Substitutions in an antibody Fv against a Roseateles DUF2845 protein

The starting design was an antibody Fv modelled with loops from both chains resting on a helix and the neighbouring loops and strands of a DUF2845 domain-containing protein from Roseateles. All structures and changes in binding described here came from computation, not experiment.

Target sequence: MPPLFRSPMHARKPCLAALAFSALLLTPSAWAFRCNSFVIDAGMAKPEVLRKCGTPSLQEQRLDRRVIRLRVPAAPNSGLPPGSTVELERERQVLIEEWVYNFGPQQFMQQLVFEDGRLVSVKDLGYGS

Starting design: VH: QVQLQESGPGLVKPSQTLSLTCSFSGFSLSTSGMGVGWIRQPSGKGLEWLAHIFWNDLKNYNPSLKSRLTISKDTSKNQVSLKITSVTAADTAVYFCARTEGQQLHFDSWGQGTLVTVSS VL: DIQMTQSTSSLSASVGDRVTITCRASQSILGSLNWYQQKPGKAVKLLIYWADDLQSGVPSRFSGSGSGTDYTLTISSLQQEDFATYFCQQGFNLPPTFGQGTKLEIK

Here is the predicted structure of the unmutated complex.
């Protein structure tokens, strides 16, 4: 069974604040988002975020089409040796959900993006209302 | 011990503004995470959420009523106020205030309610 | 808006009975479901939050369960003071919405 491909959890210069190479340039708040006393990390499931952060101010969702590559056994008539595999491209829909938290005018709003129910990014959106 | 109590005019004429006050004790809106919401119940009917205000002045309104609602707080007096403009008979209900913690929308302590009747 | 449906508007039972009250959401609410008790002339009381967490001071005969769209409140051994109307409420999105209520009458 070839692996399912999802957005890499580590790729992200355009989607997240730049990661610093050194401890002196580390920006924990760009990576770490807090709700009350809870740190909200990548990979967290929606129900856990909801329980820790409460009801978001806005919720939106969309389907994103992605191409995944699968290795499957070659057809018997393929002309390839027995036990051979081929790479098949397959379109898969990924559910993208965006939650926005508004913490009032003295804190930045936070945009949380989930893929298939798991948190993949957190982005500052400027001061709330 | 957390306690909330609603006060209001009892009787309001159509087209006027209904003003309600929630006075509470046992917690403060200076405390991070605390909030107060308003819920109403017309006679023999279900509960309808109206508005909510948080310690940091974040406000949420029921979209069906948003143009008529104003919620505000006075933290030093432990009070939250709700105004409803242009009232009609449909606004006749018992009005409750209730506490929340954080962004959680479970109302863990309620007042006894105050009846407001809109009548000519 | 998420509609909350309590299909039974009235339910009769005897002291000592096991009673189950149901609630259905029009979409998944991820367990963000609360149960309230309302008695005539009294403040509304939170019983259960997050589908199955018992509020402090609520007797252990009350319990909640469910996930997705389907949720239940159970009273394991009905007591005379449990005569009341019970409401479910979702806290998943704004506006928070309530079921129409189930009135529990004791025979």
């Amino acid at each position: 069974m070839p692996p399912l491909f999802r957005s890499p959890m580590h790729a992200r210069k355009p989607c997240l604040a730049a990661l610093a190479f050194s401890a002196l340039l580390l920006t924990p708040s760009a990576w770490a988002f807090r709700c009350n006393s809870f740190v909200i990390d990548a990979g967290m499931a929606k129900p856990e975020v909801l329980r820790k952060c409460g009801t978001p101010s806005l919720q939106e969702q969309r389907l994103d089409r992605r191409v995944i590559r699968l290795r499957v056994p070659a057809a018997p008539n393929s002309g390839l040796p027995p036990g051979s595999t081929v790479e098949l491209e397959r379109e898969r829909q990924v559910l993208i959900e965006e939650w926005v938290y508004n913490f009032g005018p003295q804190q930045f709003m936070q945009q949380l993006v989930f893929e298939d129910g798991r948190l993949v990014s957190v982005k500052d959106l400027g001061y709330g209302s | 011990q957390v306690q909330l109590q609603e006060s209001g005019p009892g009787l309001v004429k159509p087209s006027q503004t209904l003003s309600l006050t929630c006075s509470f004790s046992g917690f403060s809106l200076s405390t991070s995470g605390m909030g107060v919401g308003w819920i109403r119940q017309p006679s023999g009917k279900g509960l309808e959420w109206l508005a909510h205000i948080f310690w940091n002045d974040l406000k949420n309104y029921n979209p069906s009523l948003k143009s008529r609602l104003t919620i505000s707080k006075d933290t030093s007096k432990n009070q939250v106020s709700l105004k409803i403009t242009s009232v009609t008979a449909a606004d006749t209900a018992v009005y409750f205030c209730a506490r929340t913690e954080g962004q959680q929308l479970h109302f863990d302590s309620w007042g006894q309610g105050t009846l407001v009747t809109v009548s000519s | 808006d998420i509609q909350m449906t309590q299909s039974t508007s009235s339910l009769s039972a005897s002291v000592g009975d096991r009673v189950t009250i149901t609630c259905r959401a029009s979409q998944s609410i991820l367990g963000s479901l609360n149960w309230y008790q309302q008695k005539p002339g009294k403040a509304v009381k939170l019983l259960i939050y997050w589908a199955d967490d018992l509020q402090s001071g609520v007797p252990s005969r009350f319990s909640g369960s469910g996930s997705g769209t389907d949720y239940t409140l159970t009273i394991s051994s009905l007591q005379q003071e449990d005569f009341a109307t019970y409401f479910c409420q979702q806290g998943f999105n704004l506006p928070p919405t309530f079921g129409q209520g189930t009135k529990l009458e004791i025979k």

Numbering is sequential along each chain, and binder residues are marked heavy or light. Light L30, W50 and F92 gathered around target L50, while light D53 formed a salt bridge with target R51. Heavy Q103, heavy L105 and light G91 met at target T55. Heavy Q104 and N56 hydrogen-bonded to the target backbone at R51 and F103, respectively, and heavy L58 lay against target N102. Each candidate was made from and compared with the baseline, the best design up to that point.

The first candidate combined light S32->G and light F92->Y. The serine had grazed target L50, while the phenylalanine lay against target L50 and Q59, with a backbone hydrogen bond to Q59. Predicted affinity decreased sharply, and no reliable binding pose emerged. A looser loop or a poorly accommodated hydroxyl could have been responsible, but the two were not separated.

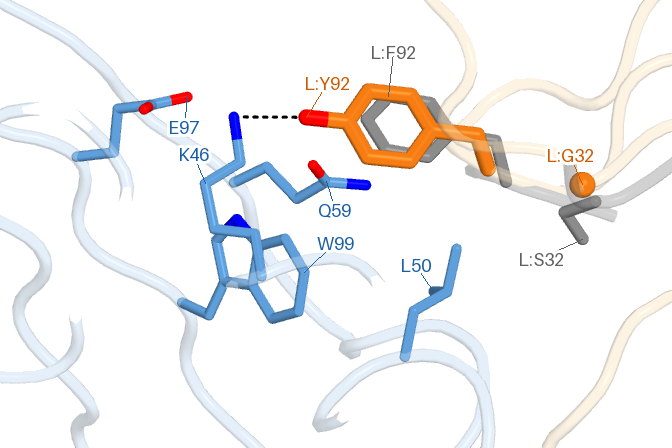
Light S32->G and F92->Y with target K46, L50, Q59, E97 and W99, showing old side chains in gray, new ones in orange and target residues in blue. Throughout, dashed lines are the polar contacts of just the one model drawn; the text follows the consensus of the predictions, so the two can differ.

Next, heavy Q104->Y was paired with light L30->W. The glutamine had bonded to the backbone of target R51, and the leucine had nestled among target K46, P47, L50 and W99. This candidate came out far behind in the prediction, with its placement uncertain. Either larger ring may have crowded its site.

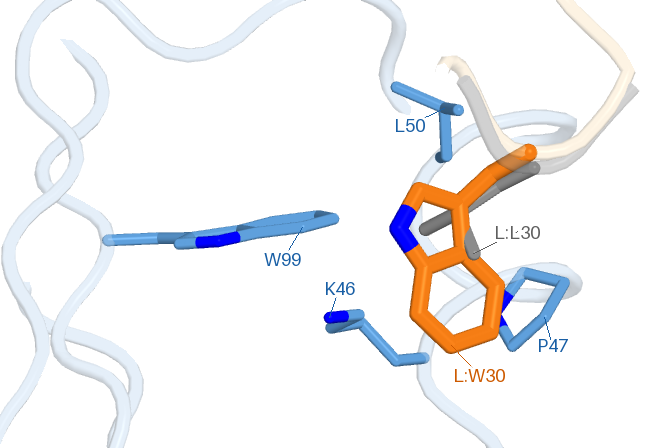
Light L30->W beside target K46, P47, L50 and W99.

Heavy E101->D shortened an acidic CDR-H3 residue that had no consistent contact with the target. The modelled interaction got weaker, and the complex had no dependable arrangement. Direct contacts did not explain the result.

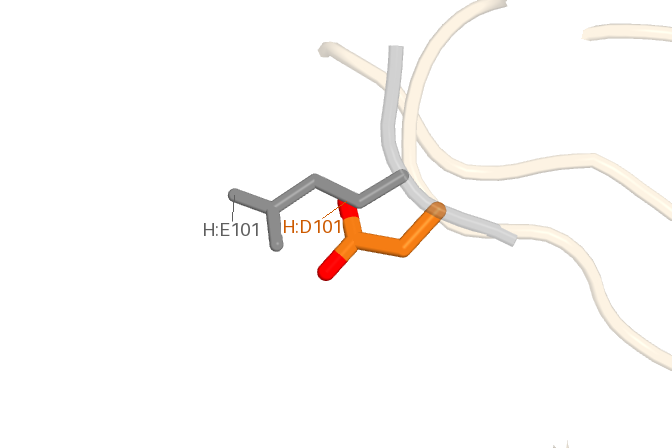
Heavy E101->D, with no target residue near enough to be drawn.

Heavy Q103->S replaced a residue that rested on target G54, shared a backbone-to-backbone hydrogen bond with target T55 and bonded to the backbone of target N102. The candidate was expected to be a much weaker binder and could not be placed reliably. Serine may have been too short to reach the same backbone groups.

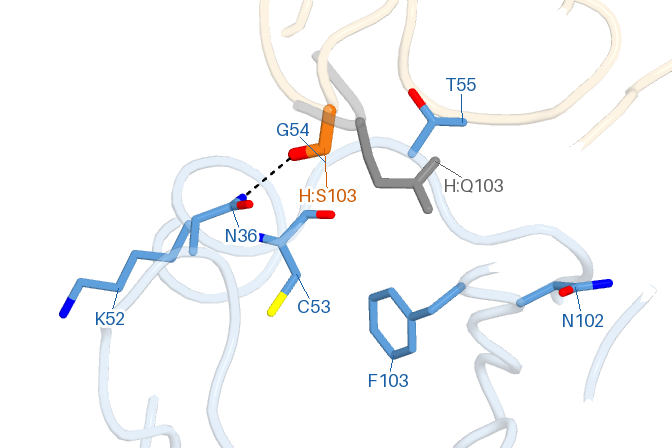
Heavy Q103->S among target N36, K52, C53, G54, T55, N102 and F103.

In CDR-L3, light L94->K put a charge where leucine had brushed target T55, P56 and S57. Predicted affinity decreased. The new contacts were uncertain, but this uncharged stretch plausibly offered little compensation for drawing a lysine out of water.

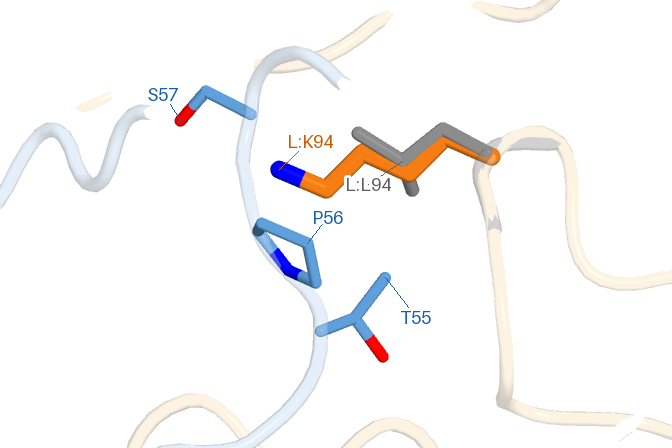
Light L94->K near target T55, P56 and S57.

Heavy Q104->R exchanged the glutamine that bonded to the backbone of target R51 for a longer, positive residue. The modelled interface deteriorated greatly, leaving no trustworthy pose. Extra bulk, or repulsion from target R51 and K52, may have been the cause.

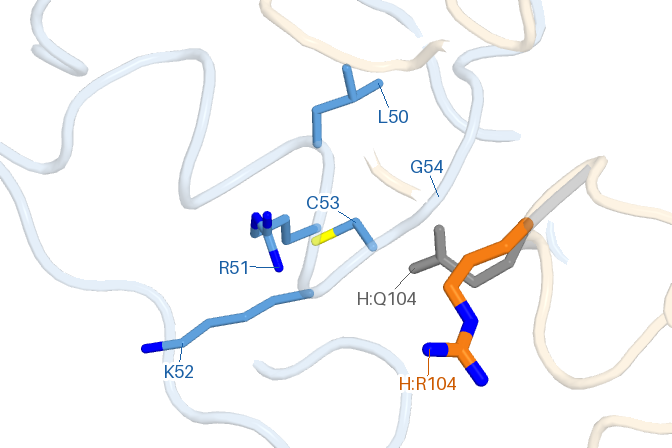
Heavy Q104->R with target L50, R51, K52, C53 and G54.

Light L30->D and light L94->F were tried together. The first leucine had covered target K46, P47, L50 and W99, and the second had skimmed target T55, P56 and S57. The pair came out behind in the prediction. Light D30 formed a salt bridge with target K46 and kept contact with P47, while light F94 settled against target T55. Losing the nonpolar contacts with target L50 and W99 may have outweighed these gains, although neither substitution was tested alone.

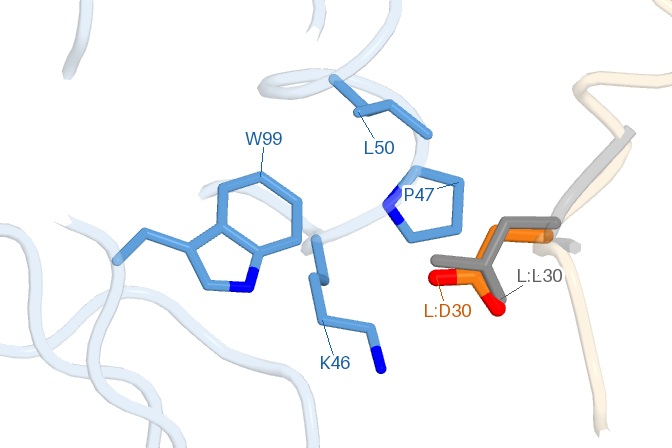
Light L30->D facing target K46, P47, L50 and W99.

Light W50->Y altered the CDR-L2 ring that lay across target L50 and R51. The modelled interaction became much weaker, and the Fv's position was unresolved. Tyrosine's smaller, more polar ring probably covered this part of the helix less well.

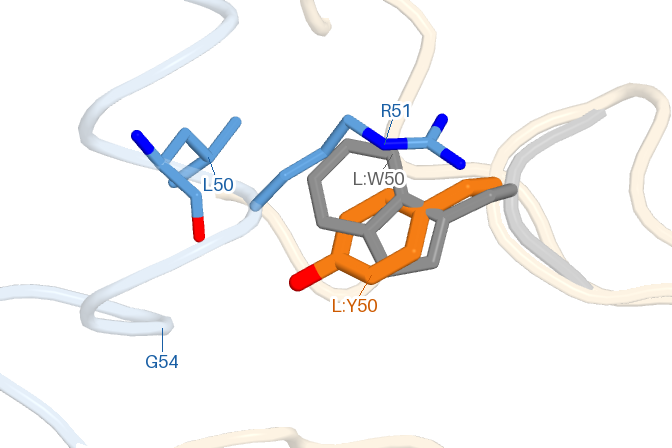
Light W50->Y alongside target L50, R51 and G54.

Another candidate carried heavy Q103->G and light F92->L. The glutamine had engaged target G54, T55 and N102, and the phenylalanine target L50 and Q59. A large decrease in predicted affinity followed, without a credible pose. Both substitutions removed side-chain surface from the interface, and either could have contributed.

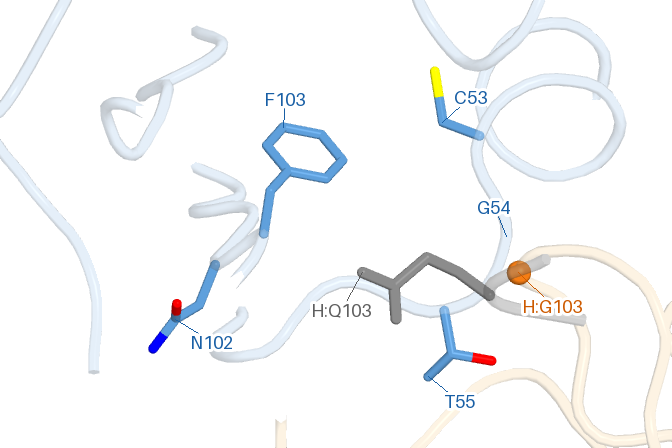
Heavy Q103->G, laid onto the earlier design's pose, with target C53, G54, T55, N102 and F103.

With the starting design still the baseline, light N93->R lengthened a residue in marginal contact with target T55 and Q59. The modelled interface improved, and the substitution was carried forward. Light R93 lay against target Q59, and neighbouring light F92 gained contact with target W99. The longer side chain may have helped seat CDR-L3 against the target's strands.

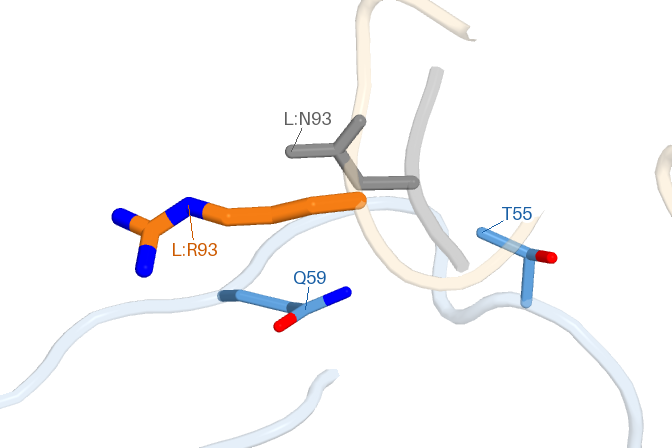
Light N93->R next to target T55 and Q59.

Light L94->Y replaced a leucine that, in this baseline, only grazed target P56 and S57. Predicted affinity increased, so the tyrosine joined the baseline. It rested on target T55, suggesting that a broad, uncharged ring suited this stretch better than leucine or lysine. Phenylalanine had made the same contact earlier, when light L30->D may have masked any benefit.

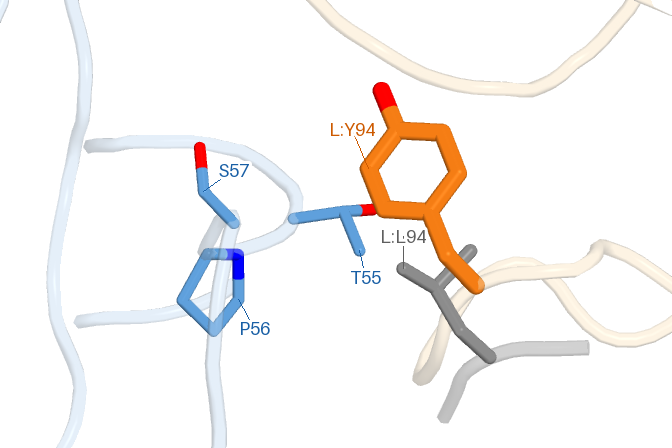
Light L94->Y with target T55, P56 and S57.

Heavy Q103->N shortened a glutamine that by now made only glancing contact with target G54, T55, N102 and F103. The candidate came out about level in the prediction and was not retained. Heavy N103 rested on target G54 and hydrogen-bonded to the target backbone at C53 and T55. Keeping an amide may explain why asparagine was tolerated where serine was not, though the baselines differed.

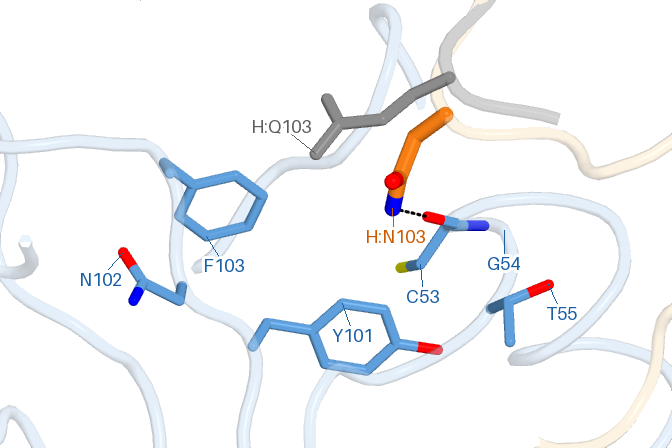
Heavy Q103->N amid target C53, G54, T55, Y101, N102 and F103.

Heavy G102->S added a small side chain where glycine had brushed target N36. Predicted affinity was essentially unchanged, and the baseline kept glycine. The serine made a backbone hydrogen bond to target N36, an interaction that presumably did not need its side chain.

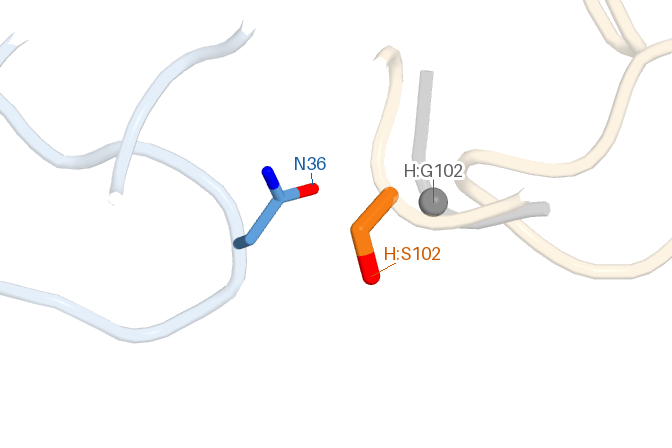
Heavy G102->S beside target N36.

Heavy Q104->R was then tried on the updated baseline, where the glutamine still bonded to the backbone of target R51. The result was expected to be a weaker binder and was set aside. Arginine preserved that bond, and heavy G102 gained a backbone hydrogen bond to target N36, so the contacts did not account for the decline. Bulk or charge repulsion remained plausible.

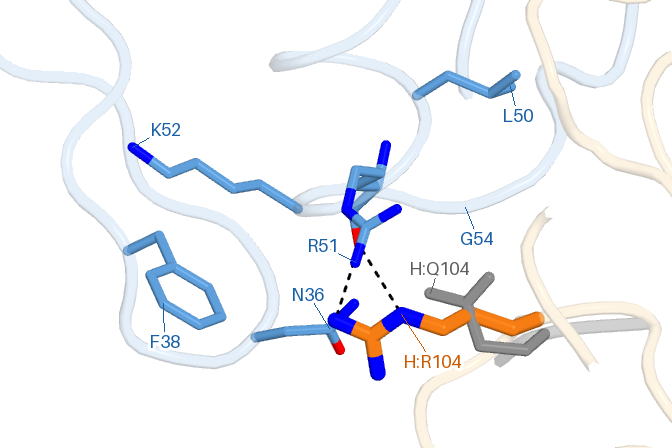
Heavy Q104->R with target N36, F38, L50, R51, K52 and G54.

Heavy L58->N was combined with light G91->T. The leucine had leaned on target N102, and the glycine had made a backbone hydrogen bond to target T55. The modelled interaction got stronger, and both substitutions were kept. Heavy N58 stayed against target N102 and added a hydrogen bond to its backbone, while light T91 preserved the bond to target T55. Heavy N56, D57 and Q103 gained packing against target F103, P105 and N36, respectively, although light L30 lost target W99. A closer fit of CDR-H2 may have helped, but neither substitution could be credited alone.

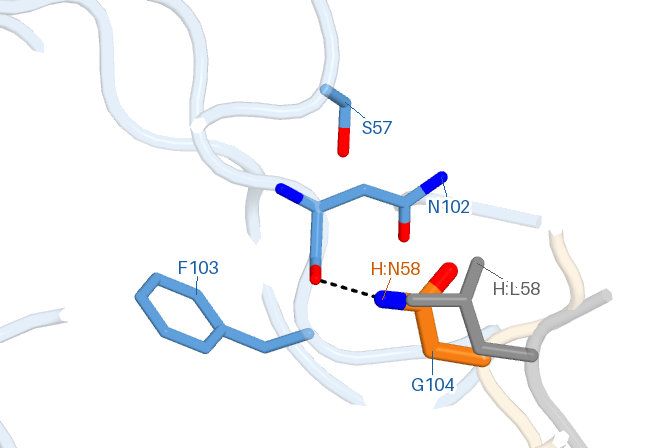
Heavy L58->N near target S57, N102, F103 and G104.

This candidate was the best overall. It carried heavy L58->N with light G91->T, N93->R and L94->Y, had a confidently modelled interface, and came out far ahead of the starting design in the prediction.

Final design: VH: QVQLQESGPGLVKPSQTLSLTCSFSGFSLSTSGMGVGWIRQPSGKGLEWLAHIFWNDNKNYNPSLKSRLTISKDTSKNQVSLKITSVTAADTAVYFCARTEGQQLHFDSWGQGTLVTVSS VL: DIQMTQSTSSLSASVGDRVTITCRASQSILGSLNWYQQKPGKAVKLLIYWADDLQSGVPSRFSGSGSGTDYTLTISSLQQEDFATYFCQQTFRYPPTFGQGTKLEIK

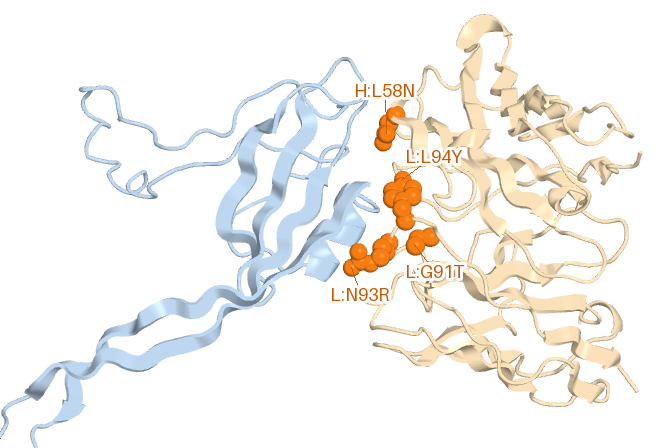
The whole final complex, with the target in pale blue, the binder in pale orange and side chains that differ from the start as orange spheres.

Taken together, the predictions favored nonpolar cover around target L50, supplied by light L30, W50 and F92, beside an acidic light D53 paired with target R51. Of these, only light W50 was varied alone. Along target T55 to Q59, they favored a long arginine at light 93 and an uncharged aromatic tyrosine at light 94, with light 91 and 92 contributing backbone hydrogen bonds. On the heavy chain, the preferred design presented neutral amides at 56, 58, 103 and 104 to exposed target backbone, although the evidence for asparagine at heavy 58 came together with threonine at light 91.

The predictions argued against positive residues at heavy 104 or light 94, a smaller ring at light 50, a very short side chain at heavy 103 and a shorter acid at heavy 101. More tentatively, they also disfavored trading the nonpolar packing of light L30 for a salt bridge.